Mutations in a minibinder against a bacterial DUF4325 domain-containing protein

The target was a bacterial DUF4325 domain-containing protein, or possibly one domain of it.

Target sequence: MRSEQVNIMVFEVAGSSICVSSDDGQIVHDRIAAALREGKKVKLSFMNVESLTSAFLNAAIGQLYGEFSEEVIRGGLSVTEMAQDDMGLLKQVVVTAKEFFRDPSRFKKAHAEALEEKDAD

Starting minibinder, 94 residues: PSFEEYLDALIEKLKRLKKQDGEPGERFIDFMIKVLESIKEKIESHSLEELLEILKEEKEKFEKKLGKKGEFAKNMREIFENIMRRLRRRIERR

A model of the two together, with the target as the first chain:
Amino acid sequence: MRSEQVNIMVFEVAGSSICVSSDDGQIVHDRIAAALREGKKVKLSFMNVESLTSAFLNAAIGQLYGEFSEEVIRGGLSVTEMAQDDMGLLKQVVVTAKEFFRDPSRFKKAHAEALEEKDAD
Amino acid sequence: PSFEEYLDALIEKLKRLKKQDGEPGERFIDFMIKVLESIKEKIESHSLEELLEILKEEKEKFEKKLGKKGEFAKNMREIFENIMRRLRRRIERR
Repeated sequence: MRSEQVNIMVFEVAGSSICVSSDDGQIVHDRIAAALREGKKVKLSFMNVESLTSAFLNAAIGQLYGEFSEEVIRGGLSVTEMAQDDMGLLKQVVVTAKEFFRDPSRFKKAHAEALEEKDAD
Repeated sequence: PSFEEYLDALIEKLKRLKKQDGEPGERFIDFMIKVLESIKEKIESHSLEELLEILKEEKEKFEKKLGKKGEFAKNMREIFENIMRRLRRRIERR
């Protein structure tokens, strides 16, 4: 018997059509990860989502690449009803996440540079 | 949703983020809320092109104050870009 499919509506789980925070992204991430750990497939719907940022998408989806292989995510997670403009943003988030989890030292360097920039303000 | 309904949802979300992010980002979030409330007041008296131009000018002012680097600045820029993209679609659909 094949594993069950879980349907996750971003709008319902995040509680807003405005998905622009890492905190809300984390809530969505935790639901996805729990289902994937149980061997379930996840259909993640962006119906009724009116605004997305990379902060949200990195928390919700980018983080998955730290726990699951590309193969598991490709086979277990599908994204539906996302606007075309947002698909480009998601693609960049996924590329960055794959690079980060392959070589985290690159991320630490970029983070240190951002902190130095804030001190100059 | 209508453009006004979209702005209402965004303003409400920003007010909640202000509480969560604490005081260092509060002034910048307040600035964006004021810009959005001003745009809301102008919806019936200005063309879509005029509203888009106002947003472009306010985004530039915001970027001068906040800078261009950092996750917070990137997030705020992306919010401005989302609003402007929504307006551009409405202009193209007329």

All structures and effects on binding described here were computed predictions, not measurements.

Round 1 made N82H in the binder's fourth helix and gave a predicted gain. Asn82 had formed hydrogen bonds to the target's Ser51 and to the backbone of its Leu52. His82 kept the backbone bond, rested against Ser51 and added a hydrogen bond to target Asp86, so a polar side chain with a little more reach may have suited the site. Elsewhere, binder Glu78 settled against target Ser54, while binder Lys69 stopped packing against target Glu117. The design with His82 became the baseline.

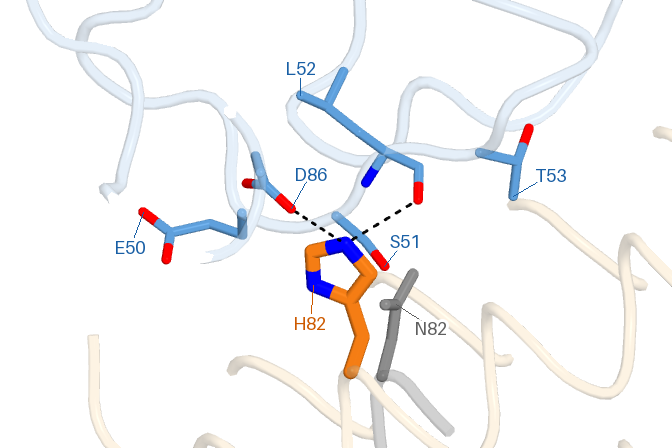
N82H with the old side chain in gray, the new one in orange, and target Glu50, Ser51, Leu52, Thr53 and Asp86 in blue. In every panel, a dashed line is a polar contact in that particular model; some don't hold up in repeat predictions, and the text doesn't count them.

Round 2 tried P1M at the binder's N-terminus, and predicted binding was essentially unchanged. Pro1 had lain against target Glu50, and Met1 did the same. A longer hydrophobic side chain apparently had little to add beside this acidic loop residue, and the baseline kept its proline.

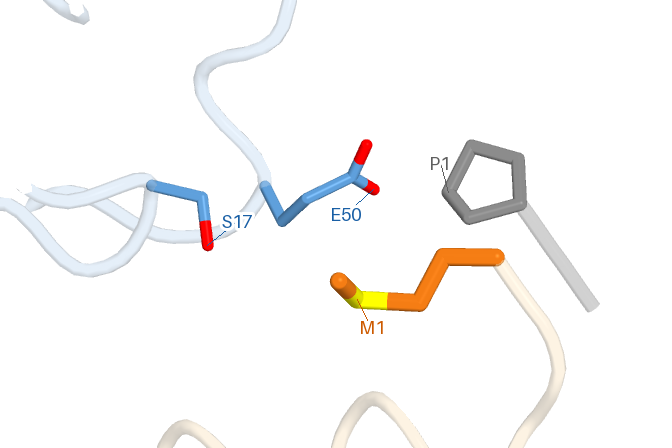
P1M beside target Ser17 and Glu50.

In round 3, N75L in the fourth helix brought a large predicted loss. Asn75 had sat against target Thr53, whereas Leu75 found no lasting partner and the binder shifted on the target. Binder Leu17, Glu78 and Ile79 also lost their packing against target Ser21, Ser54 and Val20, respectively. Leucine is close to asparagine in size but its side chain cannot hydrogen-bond, which suggests that the polar amide helped to seat the helix. Asn75 stayed.

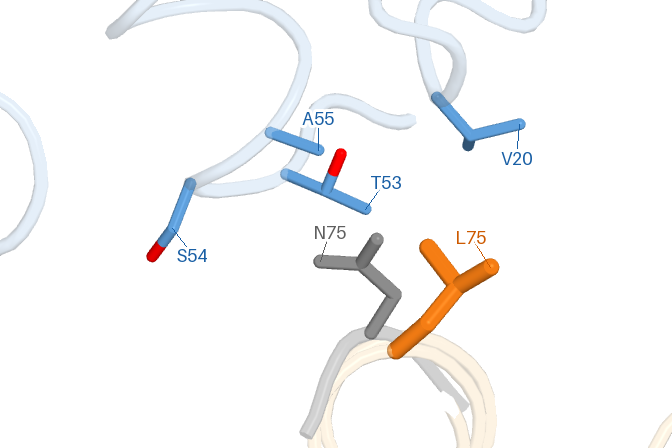
N75L with target Val20, Thr53, Ser54 and Ala55.

Round 4 introduced Y6F in the first helix, and the result was expected to be a stronger binder. Tyr6 had leaned on target Ile18 and Glu50 and hydrogen-bonded to Ser51. Phe6 kept the same neighbours, with simple packing on Ser51 in place of the bond. A partly buried hydroxyl must give up water, and this one may not have repaid that cost. The gain came even though target Asp86 lost its hydrogen bond from binder His82 and its salt bridge from binder Arg85, so neither link seemed essential. Phe6 joined His82 in the baseline.

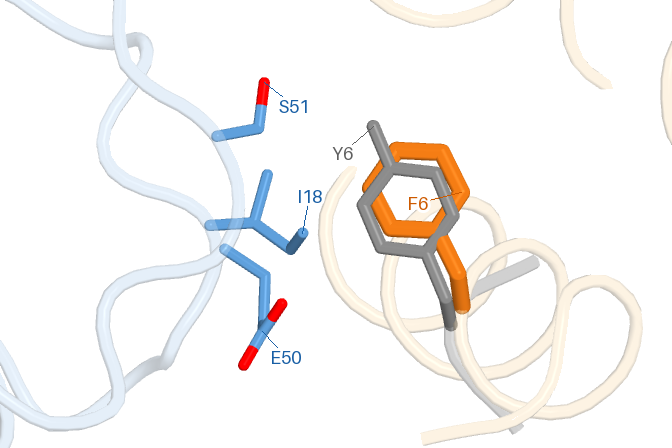
Y6F alongside target Ile18, Glu50 and Ser51.

Round 5 placed A9E one turn further along the first helix, with a large predicted loss. Ala9 had touched target Ile18, and Glu9 kept that contact while adding a hydrogen bond to target Ser17. The contacts alone did not explain the result. Possibly a carboxylate beside the hydrophobic Ile18 cost more in lost hydration than the new bond returned. The mutation was dropped.

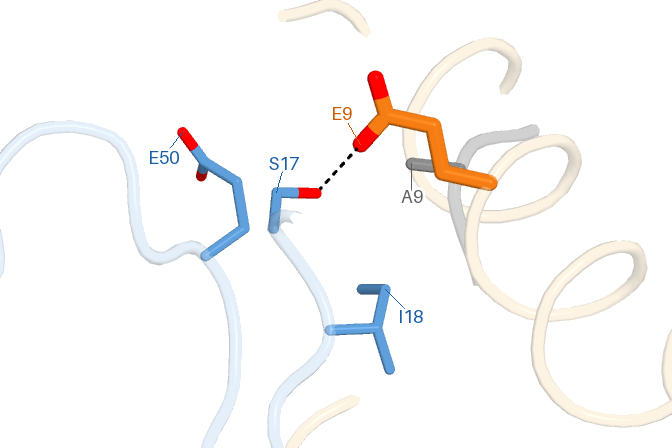
A9E near target Ser17, Ile18 and Glu50.

G70Y, in the loop before the binder's fourth helix, was the mutation in round 6, and it was expected to make a much weaker binder. Neither Gly70 nor Tyr70 was in consistent contact with the target, so the interface offered no direct explanation. Glycine allows backbone angles that other residues disfavor, and the loop may have needed that freedom to position the helix. Gly70 was retained.

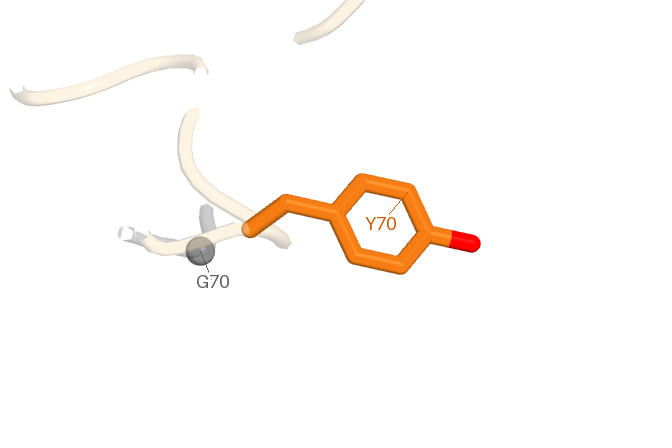
G70Y, with no target residue near enough to be drawn.

Round 7 tested N75Y in the fourth helix, and the predicted loss was large. In the baseline, Asn75 lay against target Thr53 and hydrogen-bonded both to that residue and to the backbone of target Val20. With Tyr75, the binder could not be placed reliably on the target. Taken with the leucine result, this pointed to a site that needed a compact amide to link the target's loops, a job for which the aromatic ring was probably too bulky. The baseline was unchanged.

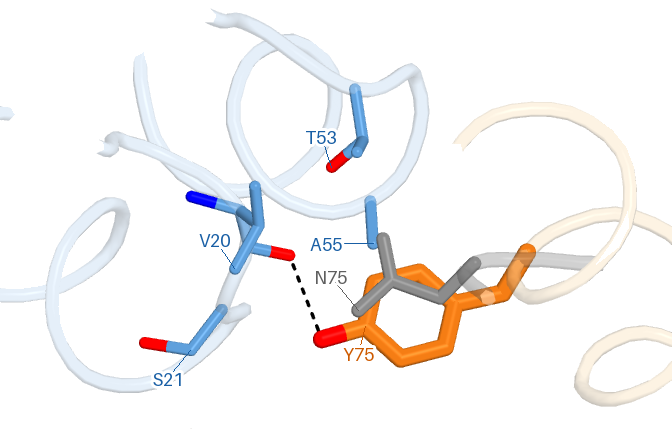
N75Y with target Val20, Ser21, Thr53 and Ala55.

Round 8 reversed a charge in the fourth helix with E78R, giving a design expected to be a far weaker binder. Glu78 had nestled against target Thr53 and Ser54, with hydrogen bonds to both the backbone and the side chain of Ser54. The Arg78 variant had no well-defined binding arrangement. Ser54 lies at the start of a target helix, where exposed backbone amides generally welcome a negatively charged acceptor, and arginine, a positive donor, presumably could not fill that role. Glu78 was kept.

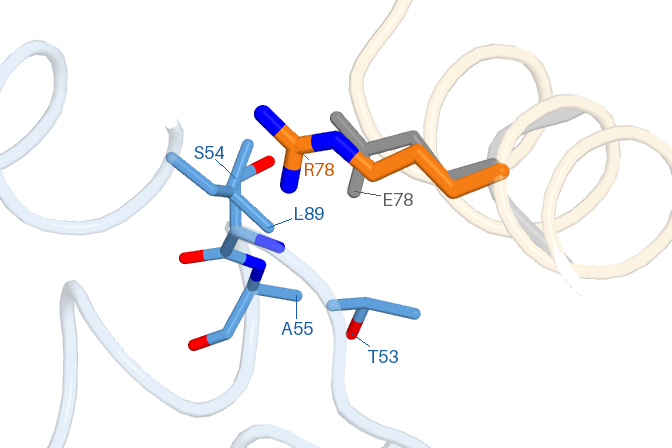
E78R, with the variant laid onto the earlier design's pose, beside target Thr53, Ser54, Ala55 and Leu89.

In round 9, P1K at the N-terminus led to a predicted loss. Lys1 lay against target Glu50 as proline had and added a salt bridge to it, while binder Arg85 regained its salt bridge to target Asp86. These additions did not account for the outcome. An exposed ion pair at a mobile chain end is often worth little, and this one may have competed with binder Arg86, which also paired with Glu50. Pro1 remained.

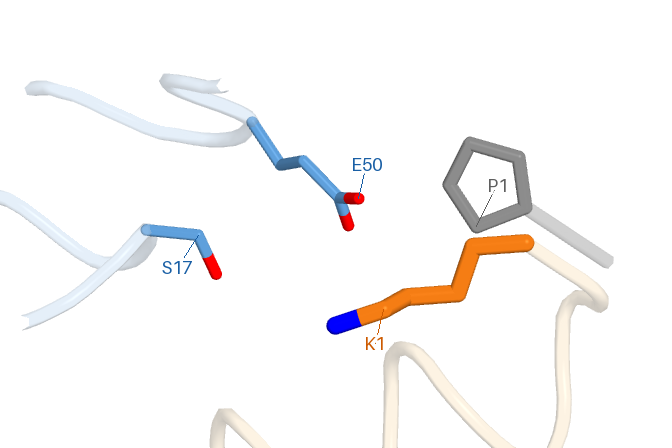
P1K next to target Ser17 and Glu50.

Round 10 made H82Q in the fourth helix, and a predicted gain followed. In the baseline containing Phe6, His82 had rested on target Ser51 and hydrogen-bonded to the backbone of target Glu50. Gln82 bonded instead to Ser51 and to the backbone of target Leu52, and the salt bridge from binder Arg85 to target Asp86 returned. The original Asn82 had the same hydrogen-bond partners, so the advantage may have lain in geometry, with glutamine reaching further than asparagine and bending more freely than histidine. The baseline now carried Phe6 and Gln82.

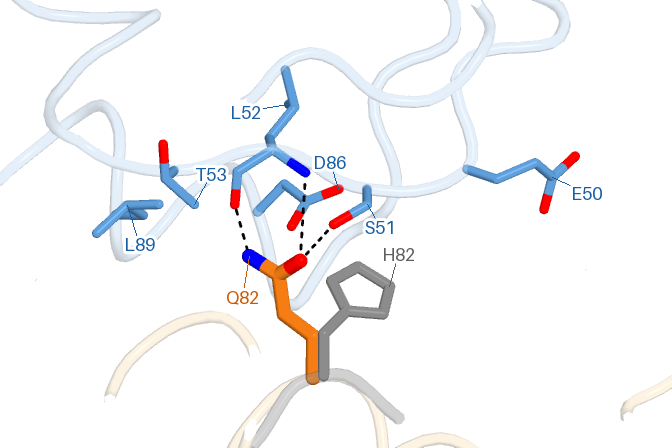
H82Q among target Glu50, Ser51, Leu52, Thr53, Asp86 and Leu89.

Round 11 removed a charge from the fourth helix with R86Q and produced a large predicted loss. Binder Arg86 had held target Glu50 through a salt bridge to its side chain and a hydrogen bond to its backbone. With Gln86, the binder's position on the target became uncertain. Glutamine can donate hydrogen bonds, but it is shorter and neutral, and it probably could not reproduce that grip. Arg86 stayed in place.

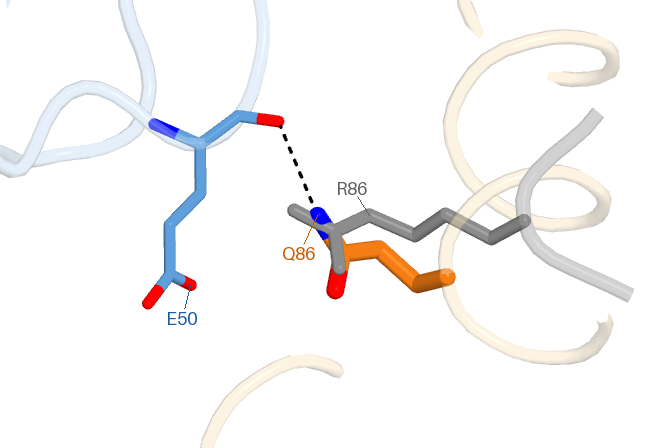
R86Q beside target Glu50.

In round 12, E78D shortened an acidic side chain in the fourth helix, and the variant was expected to be a much weaker binder. Like Glu78, Asp78 touched target Thr53 and hydrogen-bonded to the backbone and side chain of target Ser54. Binder Gln82 even gained a hydrogen bond to target Asp86. Nothing in these contacts explained the loss, although the shorter side chain may have reached the same partners only with strain. The baseline kept glutamate.

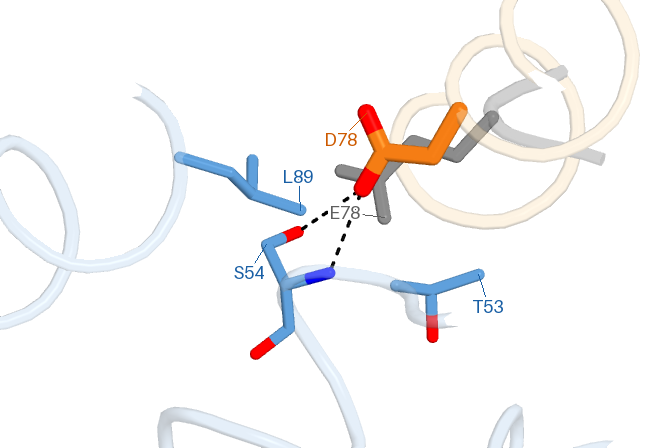
E78D with target Thr53, Ser54 and Leu89.

Round 13 tried E78N at the same position and came out as a large predicted loss. Asn78 did not maintain glutamate's contacts with target Thr53 and Ser54, or find stable new ones, and the binder moved. The disturbance reached its N-terminal region, where Pro1, Phe6 and Leu10 came away from target Glu50, Ser51 and Ile18, respectively. Giving up both length and charge seemed to release an anchor for the wider interface. The mutation was not carried forward.

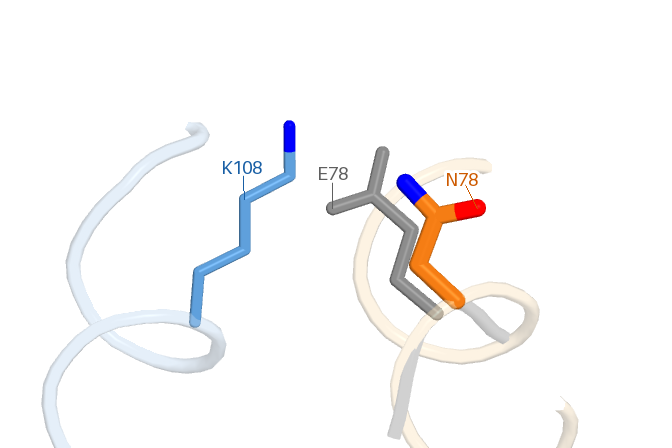
E78N, with the old binder laid onto the new pose and target Lys108 drawn.

R86E, a charge reversal in the fourth helix, came in round 14 and was expected to yield a far weaker binder. Whereas Arg86 had engaged both the carboxylate and the backbone of target Glu50, the Glu86 variant gave no trustworthy model of the complex. Repulsion between the acids may have contributed, but neutral glutamine had also fared badly, so the loss of arginine's own interactions was the simpler inference. Arg86 was retained.

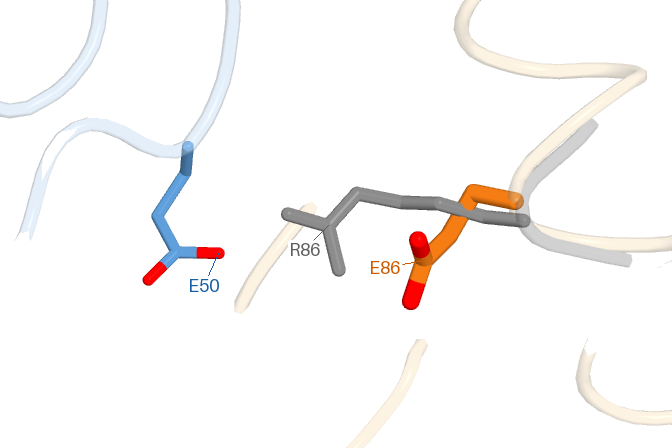
R86E, with the variant laid onto the earlier design's pose, near target Glu50.

Round 15 put E78V into the fourth helix, at a large predicted loss. Glu78 had been seated on target Thr53 and Ser54, but no dependable placement emerged for the Val78 binder. Valine's short, branched side chain cannot accept hydrogen bonds from Ser54, and it is also less suited to a helix. Together with arginine, aspartate and asparagine, it suggested that this site required both a carboxylate and glutamate's reach. The baseline stood.

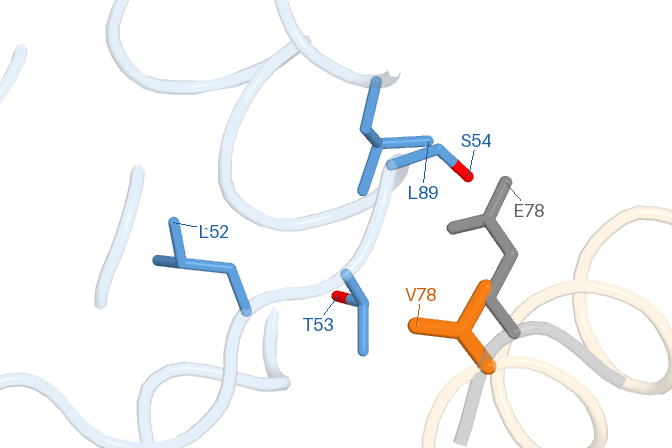
E78V alongside target Leu52, Thr53, Ser54 and Leu89.

Round 16 made K74H near the start of the fourth helix and left predicted binding about level. Lys74 had only grazed target Ser54, while His74 rested against target Leu115. This exchange, apparently at the edge of the interface, seemed to count for little, and Lys74 was kept.

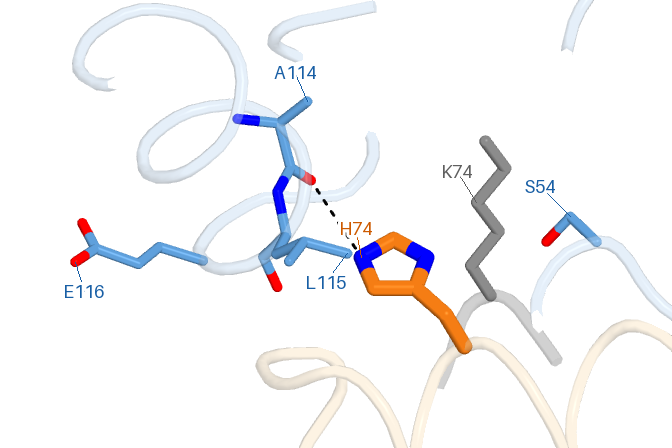
K74H with target Ser54, Ala114, Leu115 and Glu116.

The best design overall was the baseline set in round 10. It differed from the start by Y6F and N82Q, the latter reached by way of histidine. It was expected to be a much stronger binder than the starting design, and its interface was modelled with confidence.

Final sequence: PSFEEFLDALIEKLKRLKKQDGEPGERFIDFMIKVLESIKEKIESHSLEELLEILKEEKEKFEKKLGKKGEFAKNMREIFEQIMRRLRRRIERR

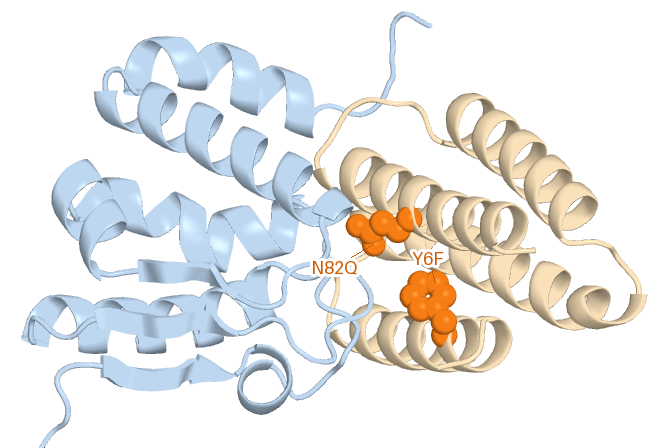
The whole final complex, with the target in pale blue, the binder in pale orange, and the side chains changed by Y6F and N82Q as orange spheres.

For this target, the predictions favored a binder helix that laid closely fitted polar side chains along the stretch from Glu50 to Ser54. Binder Asn75 supplied a small amide between target Thr53 and the Val20 backbone, binder Glu78 a long acid for target Ser54, and binder Arg86 a long, positive donor for target Glu50. Every replacement tried at these positions brought a large predicted loss, even aspartate for glutamate. Binder position 82 was more adaptable, with glutamine the best of the residues tried against target Ser51 and Leu52. Binder Ile79 covered target Val20, and binder Arg85 and Arg89 paired with the acidic patch at target Asp85 and Asp86, although these were never mutated.

On the binder's first helix, the predictions favored nonpolar side chains around target Ile18, with phenylalanine over tyrosine at position 6 and alanine over glutamate at position 9, beside the untested Leu10. The mutations tried at binder positions 1 and 74 offered no predicted gain. The modelling argued against a bulky replacement for binder Gly70, a hydrophobic or aromatic residue at position 75, and any shortening or change of charge at positions 78 and 86. It also argued against choosing a mutation simply for an extra hydrogen bond or salt bridge, since binder Glu9 and Lys1 each added such a contact and were still expected to weaken binding.